The starting design is a nanobody of 118 residues, directed at a STAS/SEC14 domain-containing protein from Myxococcota. How it sits on this target is unclear, because modelling gives it no dependable binding position. The structures and binding effects described here all come from prediction rather than measurement.

Target sequence: MVTVENREGRLIEVRQTGRVTVEELQASFPVFQRILSSKRERFVMATDWRGMRVLDSKTSEFLLGIMRDKNDRIERQVLVMDPSAVMGLQVHRLFKDAGGESRAVFESPDQARAWLDGVLTPLEMGSLRRFLTAGMAA

Starting design: EVQLQASGGGLVQPGGSLRLSCAASGITFSTYVTSWYRQAPGKQREVVATISTRGNTYYQDSVEGRFTISRDMAKNTVYLQMNSLKPEDTAVYFCNALEAIGGGREYWGQGTQVTVSS

A model of the two together, with the target as the first chain:
Amino acid sequence: MVTVENREGRLIEVRQTGRVTVEELQASFPVFQRILSSKRERFVMATDWRGMRVLDSKTSEFLLGIMRDKNDRIERQVLVMDPSAVMGLQVHRLFKDAGGESRAVFESPDQARAWLDGVLTPLEMGSLRRFLTAGMAA
Amino acid sequence: EVQLQASGGGLVQPGGSLRLSCAASGITFSTYVTSWYRQAPGKQREVVATISTRGNTYYQDSVEGRFTISRDMAKNTVYLQMNSLKPEDTAVYFCNALEAIGGGREYWGQGTQVTVSS
Repeated sequence: MVTVENREGRLIEVRQTGRVTVEELQASFPVFQRILSSKRERFVMATDWRGMRVLDSKTSEFLLGIMRDKNDRIERQVLVMDPSAVMGLQVHRLFKDAGGESRAVFESPDQARAWLDGVLTPLEMGSLRRFLTAGMAA
Repeated sequence: EVQLQASGGGLVQPGGSLRLSCAASGITFSTYVTSWYRQAPGKQREVVATISTRGNTYYQDSVEGRFTISRDMAKNTVYLQMNSLKPEDTAVYFCNALEAIGGGREYWGQGTQVTVSS
């Protein structure tokens, strides 16, 4: 499943679990666009892939297209995933192919928070902490 | 050339203490998020402590209260003070530096063995 929320400031919180399809990405895209249009500033994106299966080629290509199209609207993206050699390779390839300079992937929510510490406000950091903790409960 | 040199490992009895050091050349830790990882035989590498560029610290639950990560910017060195050591802390410990700005370049030190046995 795919959820997209902007709970605090410039932080976009994206959760993706299970088998994510092109149809699900298409369905979530209008919410994502509405959030991006709500402010002139660039956003910071936290993406939680814990519990997500490896994307098939079609879905991966579609997601890459979205990432390339929105590079200029995202200041920084962090991605958190479960430990997985296969998922790790997919994510690194996806980030390399998307371009842009400010993406990182971690298996540790603490490292993800540490990496955004200099970018987010205290309120945004609090929202991020709650978001990442909720993913652990699943 | 970037090098991270981890040291300070050894054999210690349960309840004992060790201090690990990670000295860097080729980078300055001030612009890096730095972490200590450990890997026990047959297990995946796991992060145990992280310090942000602003000096905020984060710990794995199993070590919080016992381990302290810190930096000495004049010596360009990151430390891990390990107190109240337990047999389950036995692992090879690695330091890691991840660039906080730009492309996210990542550097790893060579491991230093910590063995906690009675």

Residues are numbered sequentially along each chain, not by an antibody scheme. Each step is compared with the baseline, the best design so far.

## Step 1: CDR2 position 58

The binder with Y58K is predicted to underperform the baseline. An aromatic ring gives way to a flexible, positively charged chain. Neither version settles convincingly on the target, so no contact explains the decline, and the starting design remains the baseline.

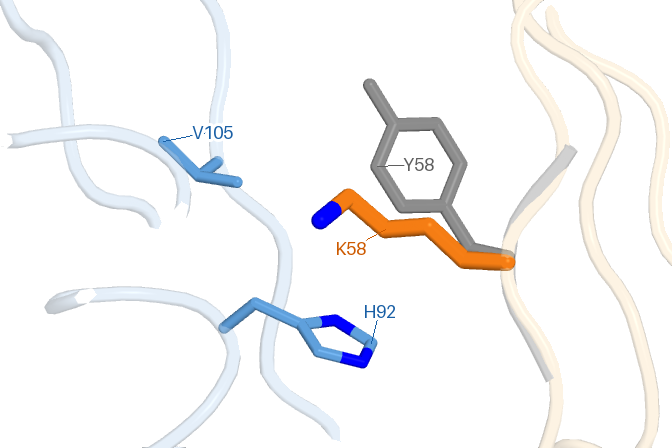
Y58K near target His92 and Val105, with the old binder laid onto the new pose; in close-ups the old side chain is gray, the new one orange and target residues blue. Here and below, any dashes link polar atoms that lie close in one sampled model; some don't hold up in repeat predictions, and the text doesn't count them.

## Step 2: CDR1 position 33 and CDR2 position 50

Together, V33I and T50D reduce predicted binding. One enlarges a hydrophobic side chain and the other adds a negative charge. The binder's placement is still uncertain, and the effects of the two cannot be separated. Neither is kept.

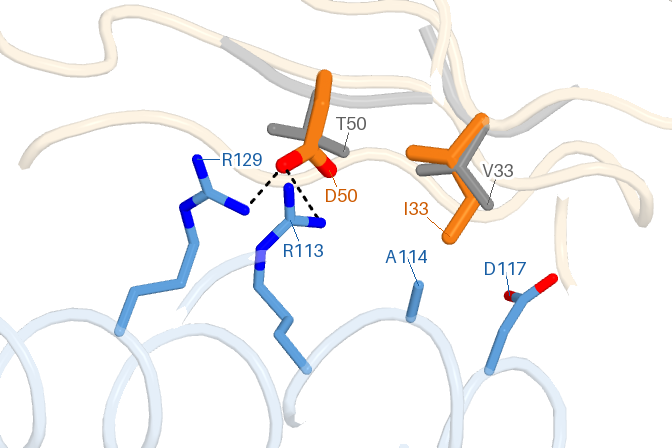
V33I and T50D near target Arg113, Ala114, Asp117 and Arg129, with the old binder laid onto the new pose.

## Step 3: CDR3 position 101

After I101R, modelled binding improves. The binder now takes up a credible position, with its new arginine close to target Arg76. Two positive charges should repel, so this contact does not account for the gain. I101R joins the baseline.

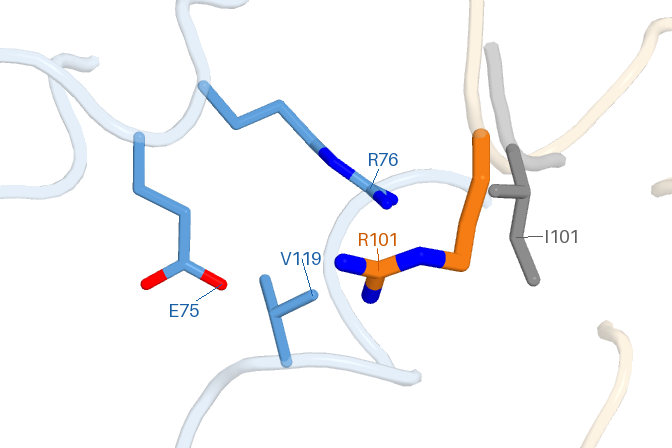
I101R with target Glu75, Arg76 and Val119.

## Step 4: CDR3 positions 98 and 99

The pair L98V and E99H is predicted to enhance affinity greatly. Binder Leu98 lies against target Phe106 and Trp115, whereas the smaller valine touches only Phe106. Position 99 keeps its backbone hydrogen bond to Trp115 while losing its negative charge, and binder Tyr37, in the framework, comes to rest against target Gln111.

A shorter side chain may let the binder seat better, or removing the acid may help, but neither substitution can be credited alone. Both are carried forward.

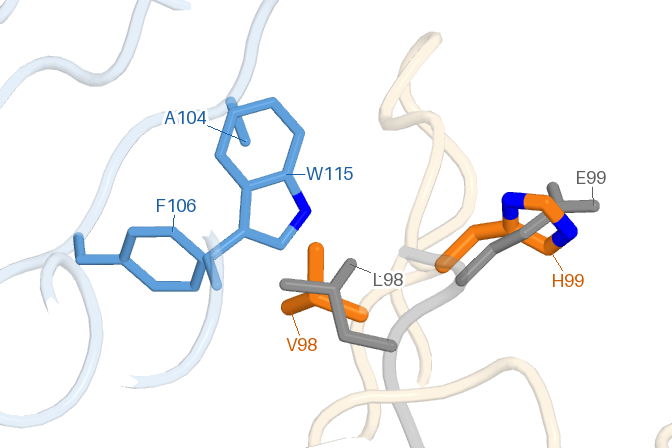
L98V and E99H with target Ala104, Phe106 and Trp115.

## Step 5: CDR3 position 98

If you make V98K, computed binding goes down sharply. Like valine, the lysine contacts target Phe106, and it adds a hydrogen bond to the backbone of target Val105. However, binder Tyr37 no longer packs against target Gln111. A long, charged side chain probably suits this aromatic patch poorly, and the extra bond does not compensate. Valine stays.

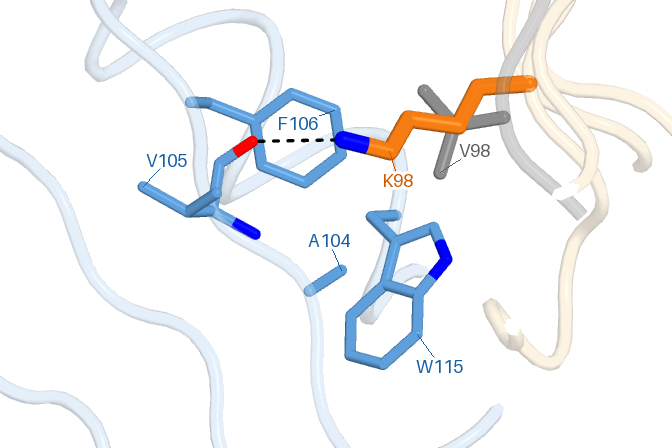
V98K with target Ala104, Val105, Phe106 and Trp115.

## Step 6: CDR2 positions 58 and 59

Here's the takeaway for Y58L with Y59D: predicted binding deteriorates greatly. Binder Tyr58 lies across Asp110, Arg113 and Ala114 on a target helix, and leucine keeps only the contacts with Asp110 and Ala114. Position 59 grazes Asp110 as either tyrosine or aspartate, while binder Gln60 gains a hydrogen bond to it.

Placing one acid near another could be costly, as could the altered packing, but the pair does not tell us which matters. Both are dropped.

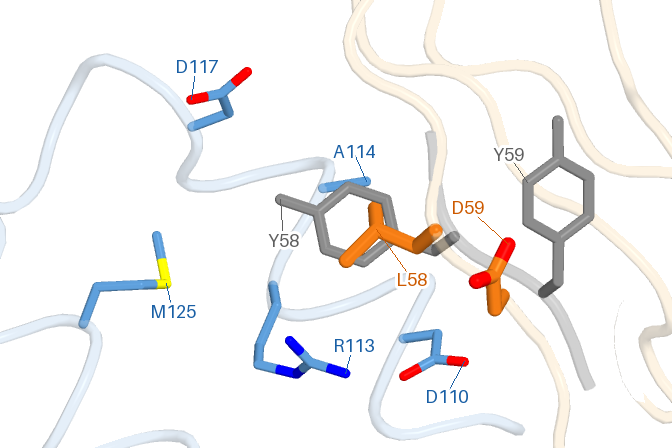
Y58L and Y59D with target Asp110, Arg113, Ala114, Asp117 and Met125.

## Step 7: CDR3 position 102

The binder with G102R is expected to outbind the baseline. Glycine, having no side chain, only brushes target Glu101, Arg103 and Trp115. Arginine packs against Glu101, in a target loop, and forms a salt bridge with it. This pairing of opposite charges is the likely source of the gain, and G102R enters the baseline.

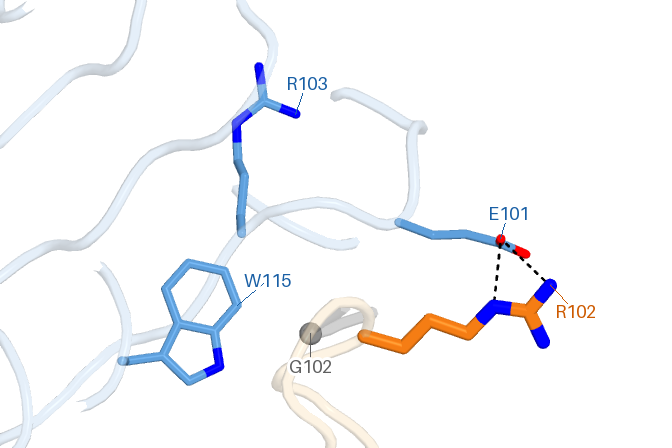
G102R with target Glu101, Arg103 and Trp115.

## Step 8: CDR1 position 33

On its own, V33I does essentially nothing to predicted binding. Binder Val33 rests on target Ala114 and Trp115, and isoleucine keeps both contacts while also reaching Phe106. This hydrophobic patch seems to accept the extra carbon without rewarding it, so valine remains. The result casts some suspicion on T50D in step 2, although the baseline has changed since then.

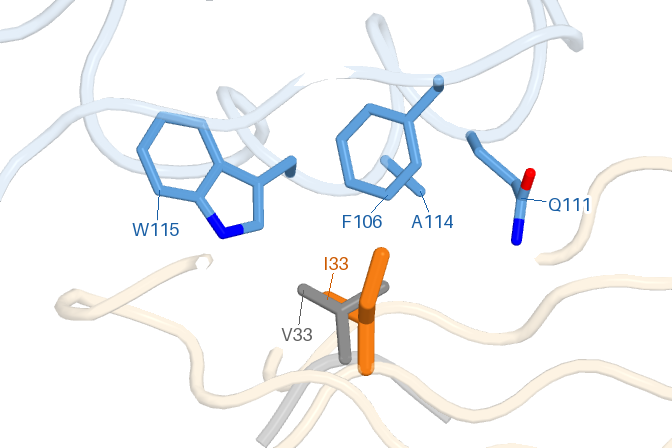
V33I with target Phe106, Gln111, Ala114 and Trp115.

## Step 9: CDR2 position 58

After Y58G, modelled binding remains comparable. In the present baseline, binder Tyr58 covers target Asp110, Arg113 and Ala114 and hydrogen bonds to Asp117. Glycine retains only a glancing contact with Asp110.

Other contacts shift too. Binder Arg45 gains a salt bridge to target Glu107, binder Thr50 meets Asp110, and binder Gly103 switches its backbone hydrogen bond from target Arg103 to target Glu101. Meanwhile, binder Tyr37 and Arg101 lose their packing against target Gln111 and Arg76, respectively. The gains may offset the losses, which would explain why such a well-connected ring is dispensable. The baseline keeps its tyrosine.

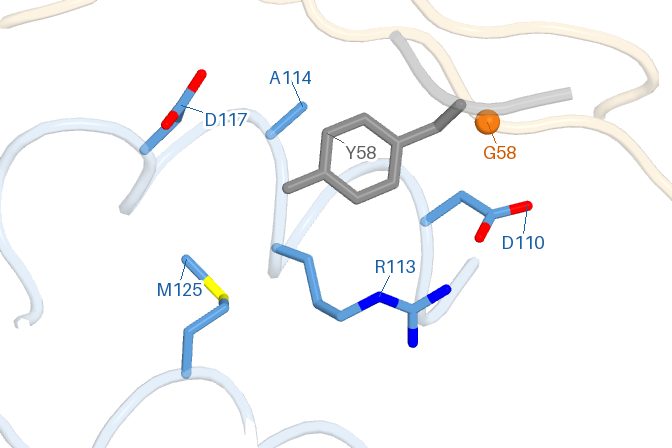
Y58G with target Asp110, Arg113, Ala114, Asp117 and Met125.

## Step 10: CDR1 position 35

S35G is predicted to reduce affinity severely. Binder Ser35 hydrogen bonds to target Gln111, and with glycine the binder no longer has a reliable placement. The lost hydroxyl is a plausible cause, although glycine may also loosen the backbone. Serine is retained.

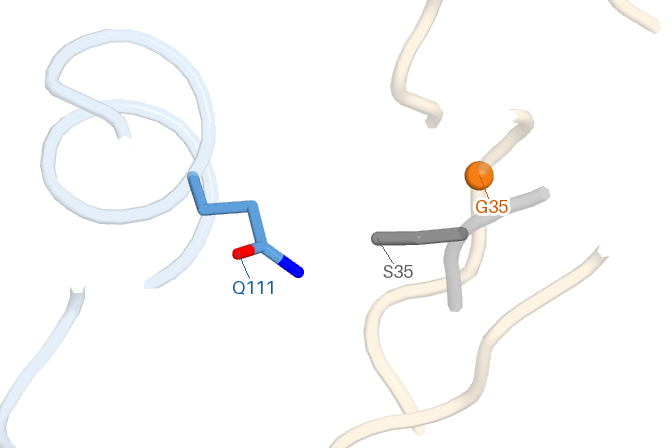
S35G with target Gln111.

## Step 11: CDR2 position 52

If you make S52F, expected binding falls steeply. Binder Ser52 sits against target Ala114 and Asp117 and hydrogen bonds to the latter. With phenylalanine, no convincing complex emerges. The ring cannot supply that bond and is probably too bulky so close to the helix. The baseline is unchanged.

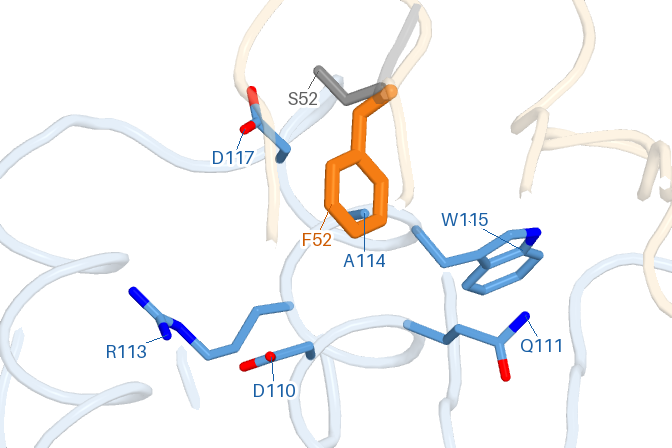
S52F laid onto the earlier design's pose, with target Asp110, Gln111, Arg113, Ala114, Trp115 and Asp117.

## Step 12: CDR3 position 101

The takeaway for R101I is that predicted binding holds steady. Restoring the original isoleucine preserves packing against target Arg76 and removes the close approach of like charges. The advantage of arginine in step 3 thus appears to depend on context, and may have faded with the later CDR3 substitutions. Arginine stays in the baseline.

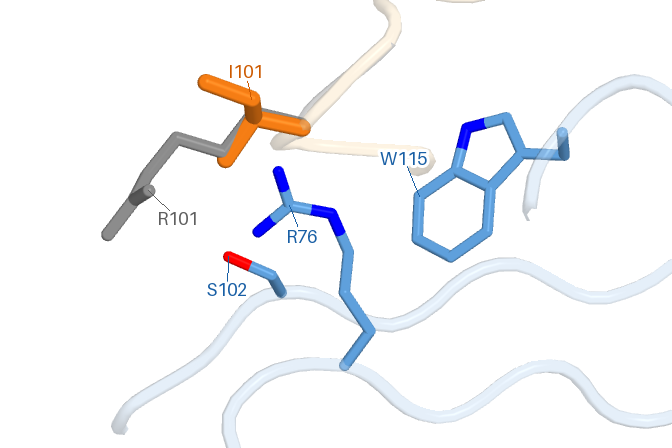
R101I with target Arg76, Ser102 and Trp115.

## Step 13: CDR1 position 35

The binder with S35I is predicted to underperform the baseline by a wide margin. Isoleucine touches target Gln111 but cannot make serine's hydrogen bond, and binder Tyr37 loses its packing against the same glutamine. Since both a smaller and a larger replacement fare badly, the position seems to need a compact hydrogen-bonding group. Serine is kept.

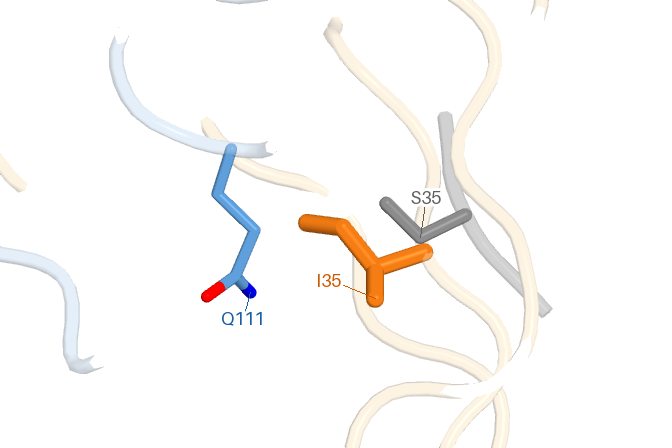
S35I with target Gln111.

## Step 14: CDR3 position 99

H99M greatly reduces computed binding. The backbone hydrogen bond to target Trp115 survives, so the explanation may lie farther along the loop, where binder Arg101 stops packing against target Arg76 and binder Gly103 loses its backbone bond to target Arg103. Histidine may help hold CDR3 in shape, and it remains in the baseline.

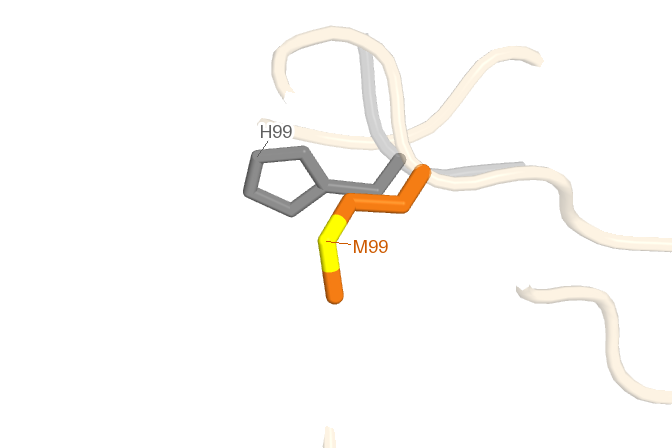
H99M, with no target residue close enough to be drawn.

## Step 15: CDR2 position 52

After S52K, modelled binding deteriorates sharply. Lysine might seem a natural partner for target Asp117, yet serine's contacts with Ala114 and Asp117 give way to a binder with no dependable position. As with phenylalanine, the likely problem is too much side chain for the space. Serine stays.

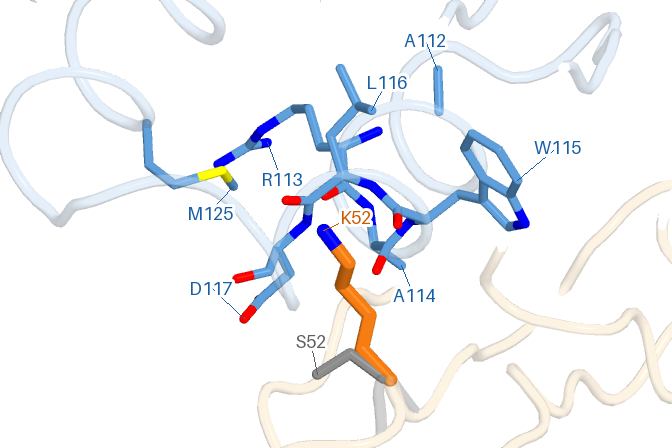
S52K laid onto the earlier design's pose, with target residues including Arg113, Ala114, Trp115 and Asp117.

## Step 16: CDR3 position 100

A100Q is predicted to preserve affinity. Alanine lightly touches target Arg76 and Trp115. With glutamine, the position makes backbone hydrogen bonds to both, and binder Arg45 gains a salt bridge to target Glu107. These added contacts bring no clear benefit, for reasons the structure leaves open, and the substitution is not adopted.

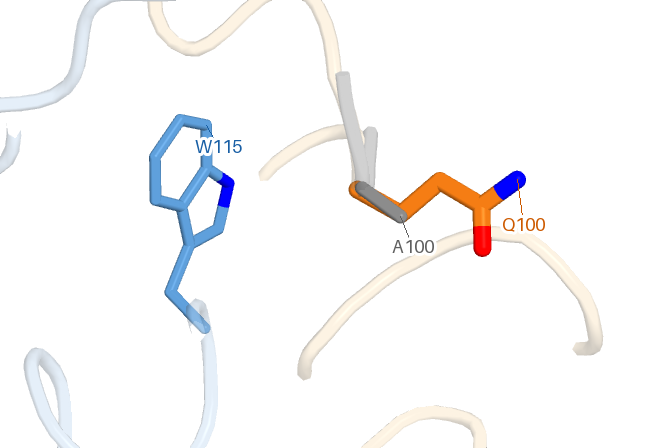
A100Q with target Trp115.

## The resulting design

The best design is the baseline set in step 7, carrying L98V, E99H, I101R and G102R, all in CDR3. It is predicted to bind far better than the starting design, and its interface is modelled with confidence.

Final design: EVQLQASGGGLVQPGGSLRLSCAASGITFSTYVTSWYRQAPGKQREVVATISTRGNTYYQDSVEGRFTISRDMAKNTVYLQMNSLKPEDTAVYFCNAVHARRGGREYWGQGTQVTVSS

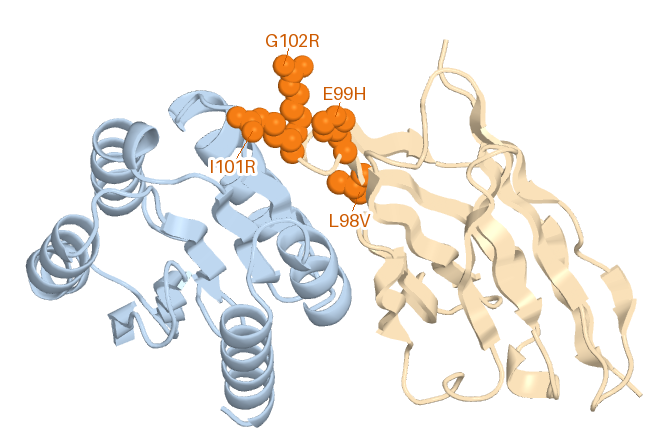
The whole final complex, with the target pale blue, the binder pale orange and side chains that differ from the start as orange spheres.

## What this target wants

The predictions favor a binder that grips the target helix from Asp110 to Asp117 with small polar side chains at two places. Binder Ser35 hydrogen bonds to target Gln111, supported by framework Tyr37 and Val47. Binder Ser52 hydrogen bonds to target Asp117, as do binder Asn56 and Tyr58, while binder Arg54 bonds to the backbone of that residue and the following loop. Tyr37, Val47, Arg54 and Asn56 are never substituted, so their importance is inferred from contacts alone.

In CDR3, the predictions favor a compact hydrophobic residue at 98 against target Phe106, histidine at 99, and arginine at 102 to pair with target Glu101. There is more freedom elsewhere: the improved binder tolerates isoleucine at 33 or 101, glycine at 58 and glutamine at 100, each tested singly.

The predictions argue against glycine or isoleucine at 35, large side chains at 52, lysine at 98, methionine at 99, and Y58L combined with Y59D. Y58K and the V33I and T50D pair are also disfavored, though only tested in the poorly placed starting design. A new contact is no guarantee of better predicted binding, so judge each substitution by what happens across the whole interface.